Substitutions in a nanobody designed against ThiS

The target is the sulfur carrier protein ThiS from Thermodesulfobacteriota.

Target sequence: MQIIVNGREEVLEKSTDILAFLQSKKLEPDAVVVELNGLIIEKKRFSETLLNSRDQVEILRFVGGG

Starting nanobody, numbered sequentially rather than by an antibody scheme: QLQLVESGGGLVQAGGSLRLSCTASGSSKYMGWFRQGPGKEREFVAVITVRTGSTYYVDSVKGRFTISRDNAKNTLYLQMNSLKSEDTAVYYCAAIEIVDDEQIYYWGKGTRVTVSS

Backbone model:
């Protein structure tokens, strides 16, 4: 299945929740905000939220100091 | 370039309230508030999605702070209630773009908030 992440297409070979997806990208759940189809998903719900075909995902990584 | 101007900072007693404002010269995908306390690194406080109004807060401010935006005025707000001394910091407005998997941050100059006990 195919999703959009930060404006780029990605192919998922199997059913993947947000937590597993972040782990595959080596992203810490505490250091990001995930927006799924226009709605920010709370960290506590990452492992129960499955990604589906044509989902639009935005991952905002926070950085320290400017 | 996108310009951000914060206002509303000041001295307030613990338990008090303060409202910060940030006027932006343009729009972005996300807007948010960050803060830097004395001797600390800048940390995330809250973010709002400009298009949908969805919000997210750091745990330490949940239930006390509210981020909101006035689309007509292109103005971001942070309502801070039940202030604690640990909320003392310079608060920065940020606009955040994501372009082709790249994040670009635009920062305001900051507004100082001091919470006295």
């Amino acid at each position: 299945m195919q999703i959009i992440v930060n404006g780029r297409e990605e192919v998922l070979e199997k059913s993947t929740d947000i937590l597993a997806f972040l782990q595959s990208k080596k992203l810490e759940p505490d250091a990001v905000v995930v927006e799924l189809n226009g709605l920010i998903i709370e960290k506590k719900r990452f492992s129960e939220t499955l990604l589906n075909s044509r989902d639009q995902v935005e991952i905002l990584r926070f950085v320290g100091g400017g | 370039q996108l310009q951000l101007v914060e206002s509303g900072g000041g001295l307030v007693q613990a338990g008090g309230s303060l409202r910060l404002s940030c006027t932006a010269s343009g729009s972005s995908k996300y807007m948010g508030w960050f803060r830097q306390g004395p001797g600390k690194e800048r940390e995330f406080v809250a973010v709002i999605t400009v298009r949908t109004g969805s919000t997210y807060y750091v745990d330490s401010v949940k239930g006390r702070f509210t981020i909101s935006r006035d689309n007509a005025k292109n103005t971001l707000y942070l309502q801070m209630n039940s202030l604690k001394s640990e909320d003392t910091a310079v608060y920065y407005c940020a606009a955040i773009e994501i372009v082709d998997d790249e994040q670009i941050y635009y920062w305001g100059k900051g507004t100082r908030v001091t919470v006295s006990s």

All structures and effects on binding are computed estimates, and none has been tested by experiment.

1. The candidate p.Thr49Asp/p.Ile98Arg is predicted to bind more tightly than the starting nanobody and becomes the running best. Binder Ile98 lies against target Asn6 and Leu60, whereas arginine forms a salt bridge with target Glu58, taking over from binder Lys29, and a hydrogen bond to the Asn6 backbone. Binder residue 49 trades contact with target Ile40 for a place beside the like-charged Glu35. Arginine seems the likelier source of the gain, although the substitutions arrive together.

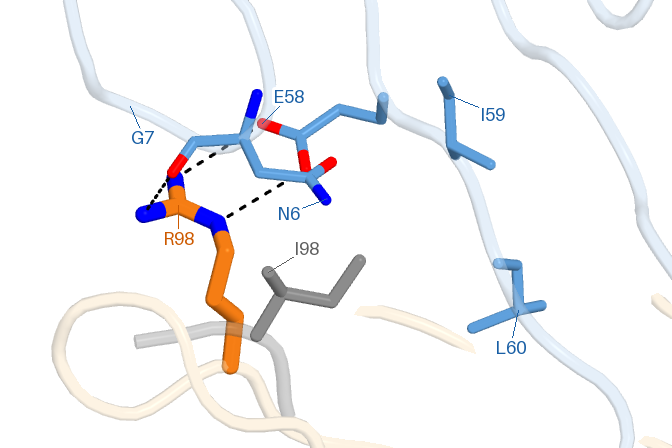
The p.Ile98Arg site, with the old side chain gray, the new one orange, and target residues including Asn6, Glu58 and Leu60 blue. Throughout, dashed lines are the polar contacts of just the one model drawn; the text counts only contacts that most of the models share.

2. With p.Thr55Ser, computed binding stays about level, and the running best is retained. Threonine and serine both merely graze target Ile40, so the methyl group that distinguishes them appears to have little work to do.

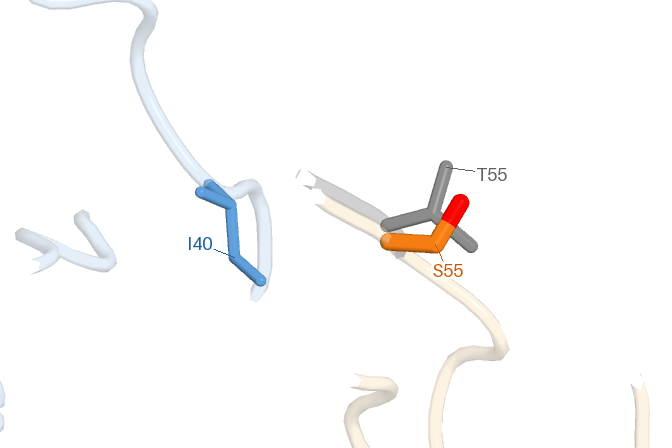
The p.Thr55Ser substitution beside target Ile40.

3. The pair p.Ser54Asp/p.Tyr105Phe is expected to reduce affinity and is dropped. Binder Asp54 preserves serine's contact and backbone hydrogen bond with target Ile40. Phe105, lacking the hydroxyl, loses the hydrogen bond to the backbone of target Arg61 and the contact with Val63, while binder Ile96 leaves target Leu60. The cost could lie in these losses or in placing a charge against a nonpolar side chain.

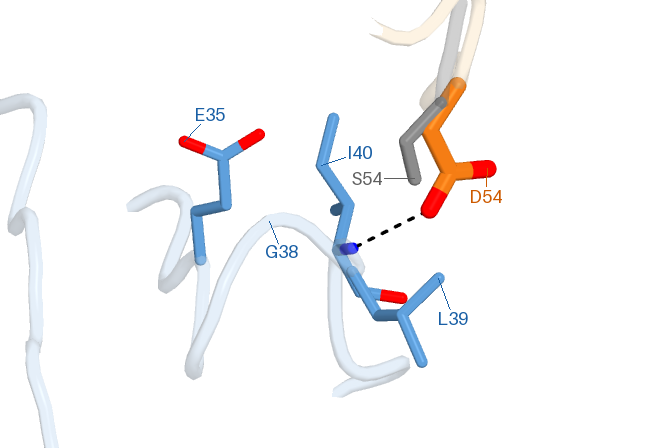
The p.Ser54Asp substitution with target Glu35, Gly38, Leu39 and Ile40.

4. Computed binding goes down with p.Asp49Gly/p.Tyr105Glu, which is not kept. Glycine leaves binder position 49 without a lasting partner, where aspartate touches target Glu35. Binder Glu105 only brushes target Arg61 and forms no salt bridge to replace tyrosine's contacts. Binder Ile96 also shifts from target Leu60 to Phe62, and neither substitution can be blamed alone.

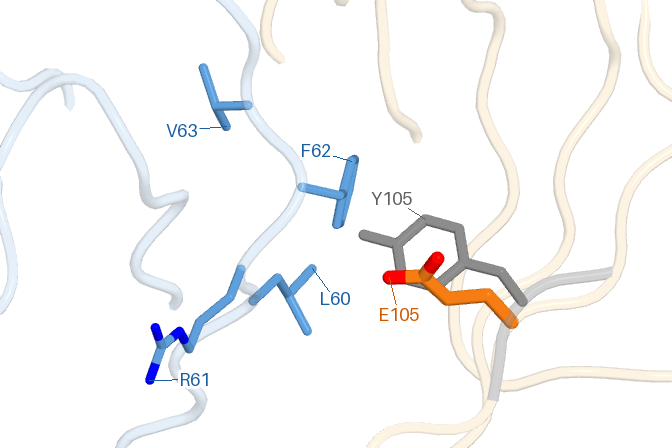
The p.Tyr105Glu substitution near target residues Leu60 to Val63.

5. The candidate p.Thr55Glu/p.Tyr105Arg is predicted to be harmless but brings no gain, so the running best stands. Binder residue 55 remains at the fringe of target Ile40. Arg105 preserves the hydrogen bond to the backbone of target Arg61 while giving up contact with Val63, which suggests that this contact is dispensable.

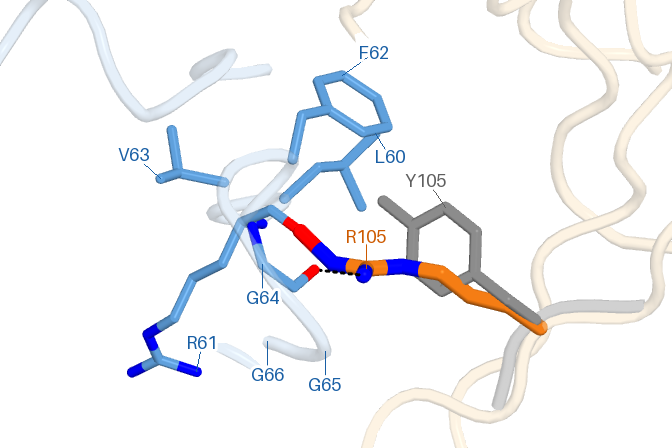
The p.Tyr105Arg substitution alongside target residues Leu60 to Gly66.

6. Combining p.Tyr30Trp/p.Tyr105Phe is expected to enhance affinity, and both substitutions are carried forward. Like tyrosine, binder Trp30 hydrogen-bonds to target Glu35 and rests on Leu60, but its larger ring also lies against Glu58. Binder Phe105 again gives up the bond to the target Arg61 backbone. The indole, which joins a broad surface to a hydrogen-bond donor, plausibly supplies the gain, though it is not tested alone.

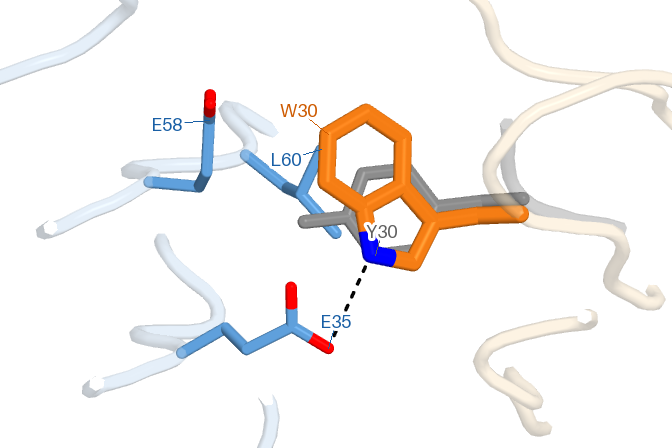
The p.Tyr30Trp substitution with target Glu35, Glu58 and Leu60.

7. The candidate p.Thr55Ser/p.Asp101Phe is predicted to bind far more weakly and is discarded. Binder Phe101 touches target Asn6 and Arg8 but cannot reproduce aspartate's salt bridge with Arg8. Elsewhere, binder Trp30 loses its hydrogen bond to target Glu35 and its contact with Glu58. Since Ser55 remains peripheral and is neutral by itself in candidate 2, phenylalanine is the probable cause.

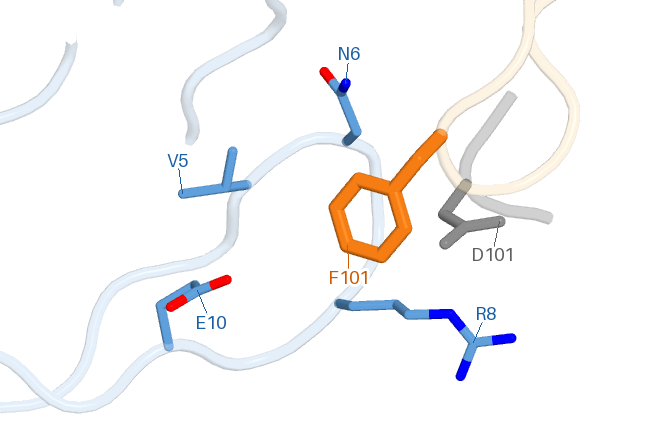
The p.Asp101Phe substitution with target Val5, Asn6, Arg8 and Glu10.

8. On its own, p.Tyr56Gly is predicted to boost binding, giving a new running best. Binder Tyr56 lies across target Val33, Ile40 and Glu42, whereas glycine hardly reaches Ile40. Meanwhile, binder Phe34 gains contact with target Phe62. The local losses do not explain the improvement; removing the ring may let the neighboring surfaces settle together more comfortably.

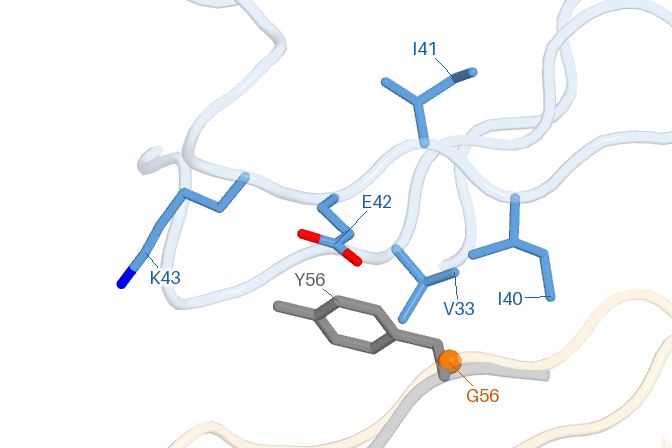
The p.Tyr56Gly substitution near target Val33 and residues Ile40 to Lys43.

9. Restoring the starting residues with p.Trp30Tyr/p.Arg98Ile leaves predicted affinity about the same, and the running best is unchanged. Binder Tyr30 holds the hydrogen bond to target Glu35 and touches Glu58 and Leu60. Ile98 exchanges the salt bridge with target Glu58 for nonpolar contact with Leu60, while binder Asp101 swaps its bridge to target Arg8 for a hydrogen bond to Asn6. This alternative network seems to serve about as well.

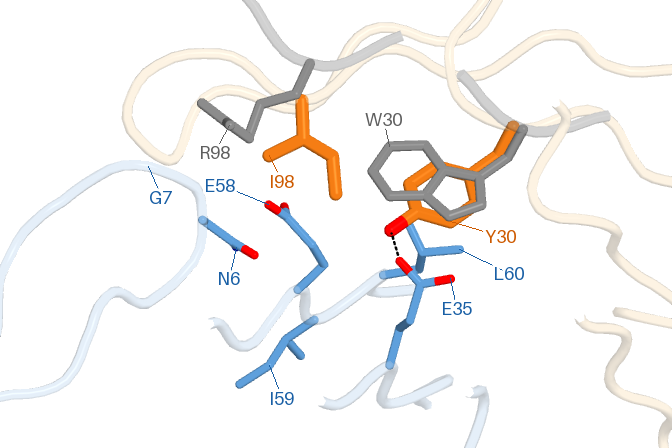
The p.Trp30Tyr/p.Arg98Ile substitutions with target residues including Asn6, Glu35, Glu58 and Leu60.

10. With p.Thr52Ser/p.Arg98Tyr, computed binding goes down sharply, and the pair is rejected. Binder Ser52 keeps the hydrogen bond to the backbone of target Gly38 but loses threonine's close fit there. Tyr98 bonds to the backbone of target Ile59 but forfeits the salt bridge with Glu58, and binder Trp30 loses its bond to target Glu35. Poorer pairing with both glutamates may account for much of the decline.

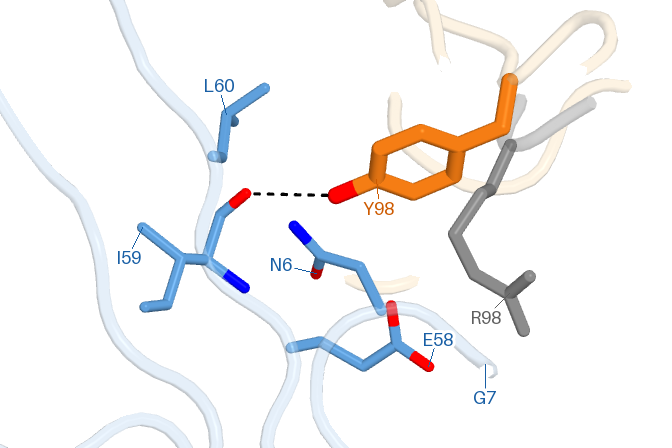
The p.Arg98Tyr substitution with target Asn6, Gly7 and residues Glu58 to Leu60.

11. The candidate p.Asp49Thr/p.Arg98Ile is predicted to diminish binding and is set aside. Binder Thr49 removes the like charge beside target Glu35 and adds contact with Ile40, but the salt bridges to target Glu58 and Arg8 disappear. Binder Trp30 also moves its hydrogen bond from target Glu35 to Glu58. Comparison with candidate 9 suggests that tolerance of Ile98 depends on the binder residues at 30 and 49.

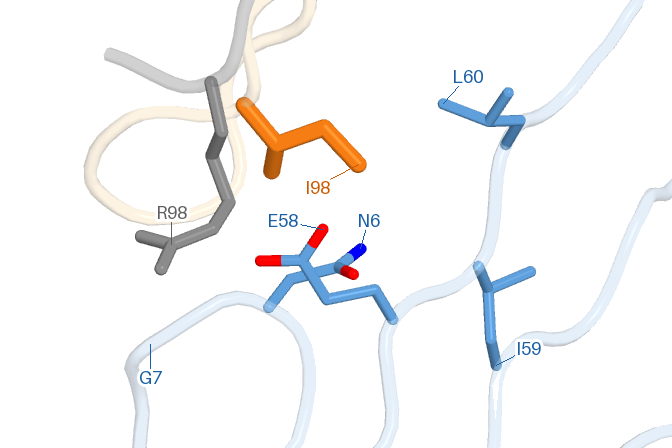
The p.Arg98Ile substitution among target residues including Asn6, Glu58 and Leu60.

12. Pairing p.Asp49Asn/p.Arg98Ile is predicted to be harmful, so the running best stays. Binder Asn49 now hydrogen-bonds to target Glu35, while binder Trp30 ceases to. The salt bridges from binder positions 98 and 101 are again lost, and new ones from binder Lys29 to target Glu35 and Glu58 apparently fail to compensate.

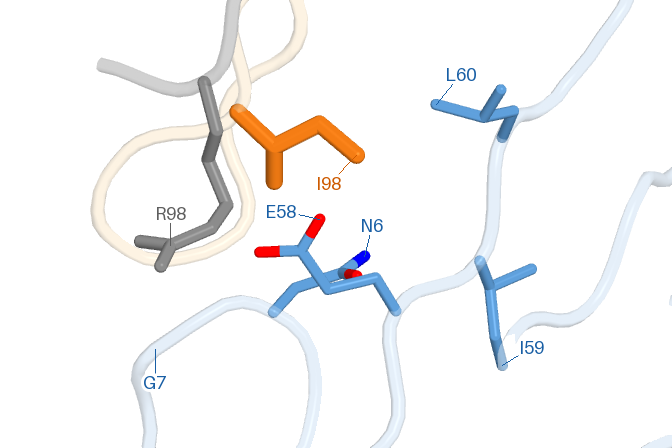
The p.Arg98Ile site with target Asn6, Gly7, Glu58, Ile59 and Leu60.

13. The substitution p.Asp101Glu is expected to leave affinity essentially unchanged and is not adopted. Either acidic side chain lies against target Arg8 and forms a salt bridge with it. Charge seems to matter more than length here, as is reasonable opposite a flexible arginine.

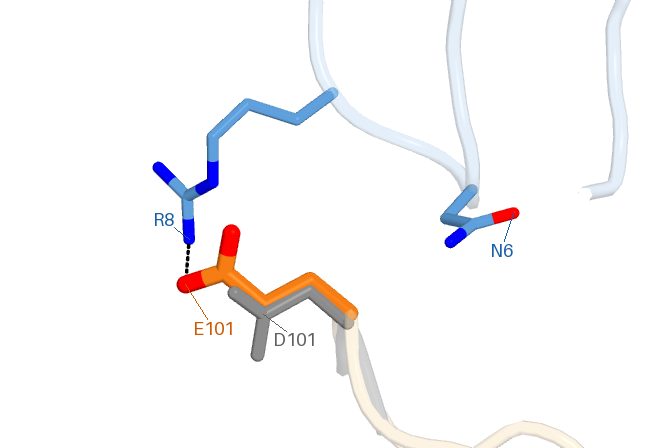
The p.Asp101Glu substitution beside target Asn6 and Arg8.

14. The candidate p.Trp30Asn/p.Arg98Tyr is expected to reduce affinity greatly and is dropped. Binder Asn30 still hydrogen-bonds to target Glu35 but no longer covers Glu58 and Leu60. Binder Tyr98 touches both, yet lacks arginine's salt bridge and its contact with target Asn6. Preserving the Glu35 bond is apparently insufficient when the ring at 30 and the charge at 98 go together.

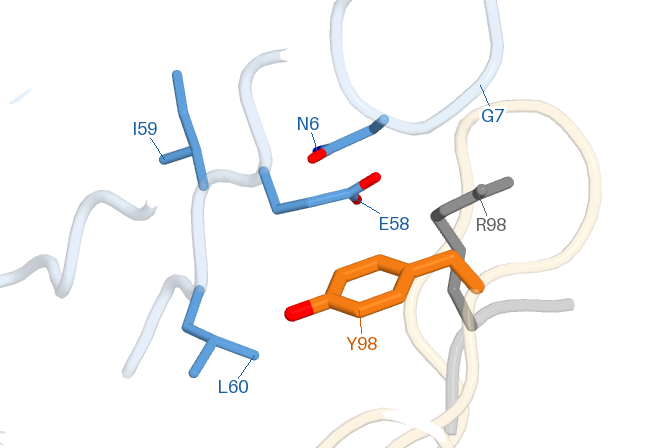
The p.Arg98Tyr site with nearby target residues including Asn6, Glu58 and Leu60.

15. Computed binding holds roughly steady with p.Asp49Ser, and the running best keeps aspartate. Serine replaces a like-charge approach to target Glu35 with a hydrogen bond, while binder Arg98 and Gln103 rearrange their bonds to the target. The local chemistry looks more favorable, so these contacts do not explain the absence of a gain.

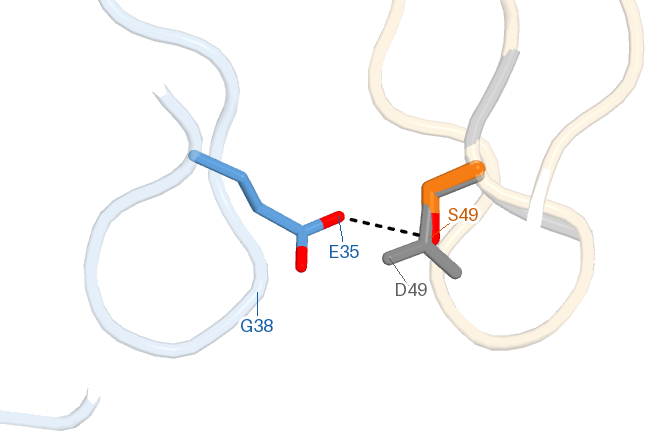
The p.Asp49Ser substitution with target Glu35 and Gly38.

16. The substitution p.Phe105Met is predicted to be helpful and joins the running best. Phenylalanine only skims target Arg61 and Phe62, and methionine only Phe62. However, binder Ile96 gains contact with target Phe62, and binder Arg98 adds hydrogen bonds to target Asn6 and the Ile59 backbone. The benefit may be indirect, with a flexible side chain allowing its neighbors a better fit.

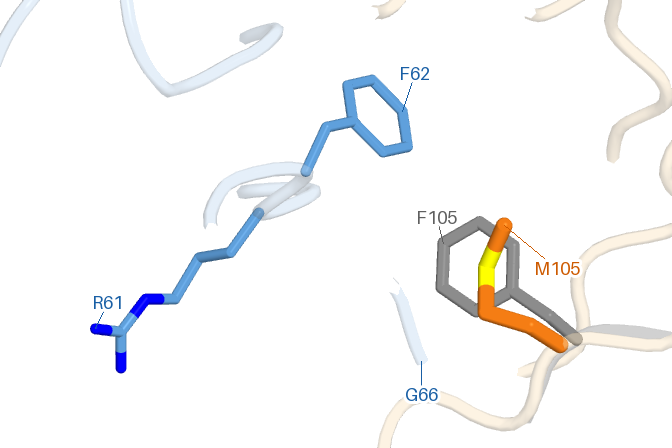
The p.Phe105Met substitution near target Arg61, Phe62 and Gly66.

17. A nanobody carrying p.Lys29Glu/p.Arg98Tyr is predicted to bind much more weakly and is not retained. Binder Glu29 loses lysine's faint contact with target Glu58. Tyr98 hydrogen-bonds to that glutamate but surrenders the salt bridge and the bonds to target Asn6 and Ile59, and binder Trp30 loses its bond to target Glu35. Both substitutions remove positive charge near an acidic patch, a plausible contributor to the loss.

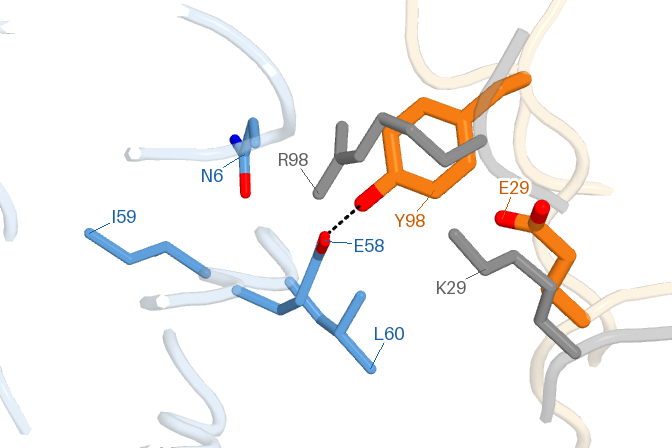
The p.Lys29Glu/p.Arg98Tyr substitutions with target Asn6, Glu58, Ile59 and Leu60.

18. The pair p.Thr52Arg/p.Gly56Gln is predicted to diminish binding, leaving the running best in place. Binder Arg52 still touches target Gly38 but loses threonine's hydrogen bond to its backbone, while Gln56 adds contact with target Ile40. Either the missing bond or the return of bulk at binder position 56 could be responsible.

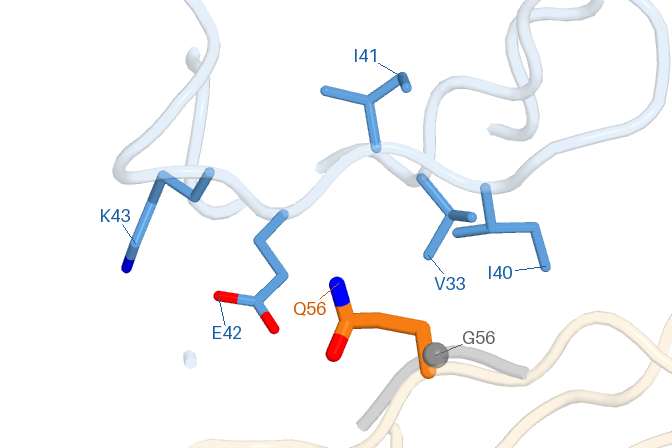
The p.Gly56Gln substitution near target Val33 and residues Ile40 to Lys43.

The overall best is candidate 16, which carries p.Tyr30Trp/p.Thr49Asp/p.Tyr56Gly/p.Ile98Arg/p.Tyr105Met. It is predicted to bind far more tightly than the starting nanobody, and its interface is modeled with confidence.

Final sequence: QLQLVESGGGLVQAGGSLRLSCTASGSSKWMGWFRQGPGKEREFVAVIDVRTGSTGYVDSVKGRFTISRDNAKNTLYLQMNSLKSEDTAVYYCAAIERVDDEQIMYWGKGTRVTVSS

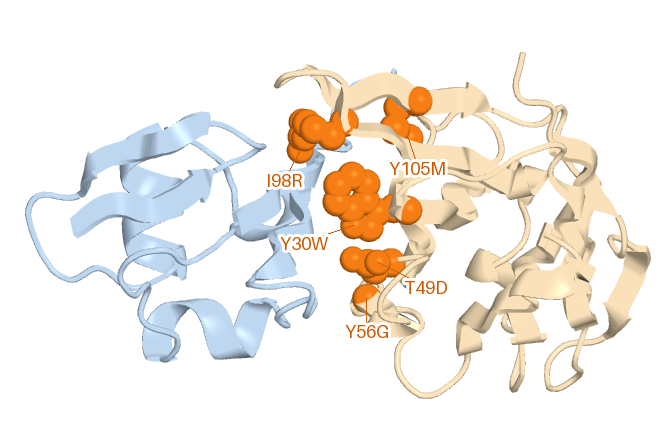
The whole final complex, with the target pale blue, the binder pale orange, and side chains that differ from the start as orange spheres.

Against ThiS, the predictions favor an aromatic hydrogen-bond donor at binder position 30, able to reach target Glu35 while covering Leu60. At binder position 98 they favor arginine, which pairs with target Glu58 and bonds to Asn6 and the Ile59 backbone, although isoleucine does about as well alongside binder Tyr30. Either acidic residue at binder position 101 suits target Arg8.

Around these positions, the small hydroxyl-bearing Thr52 and Ser54 of the binder engage the target backbone at Gly38 and Ile40, and binder Gln103 does so at Arg61. Binder Phe34, Phe44, Val47 and Ile96 provide a nonpolar surface for target Val33 and Phe62, and binder Asp59 pairs with target Lys43, though no alternatives to these are tested. Glycine at binder position 56 and methionine at 105 are favored despite scant direct contact, position 49 accepts aspartate or serine, and position 55 appears tolerant.

The predictions disfavor phenylalanine at binder position 101 and tyrosine at 98, which accompany the largest computed losses, though always with another substitution. They also argue against combinations that strip the ring from binder position 30 or break the hydrogen bond between binder Trp30 and target Glu35.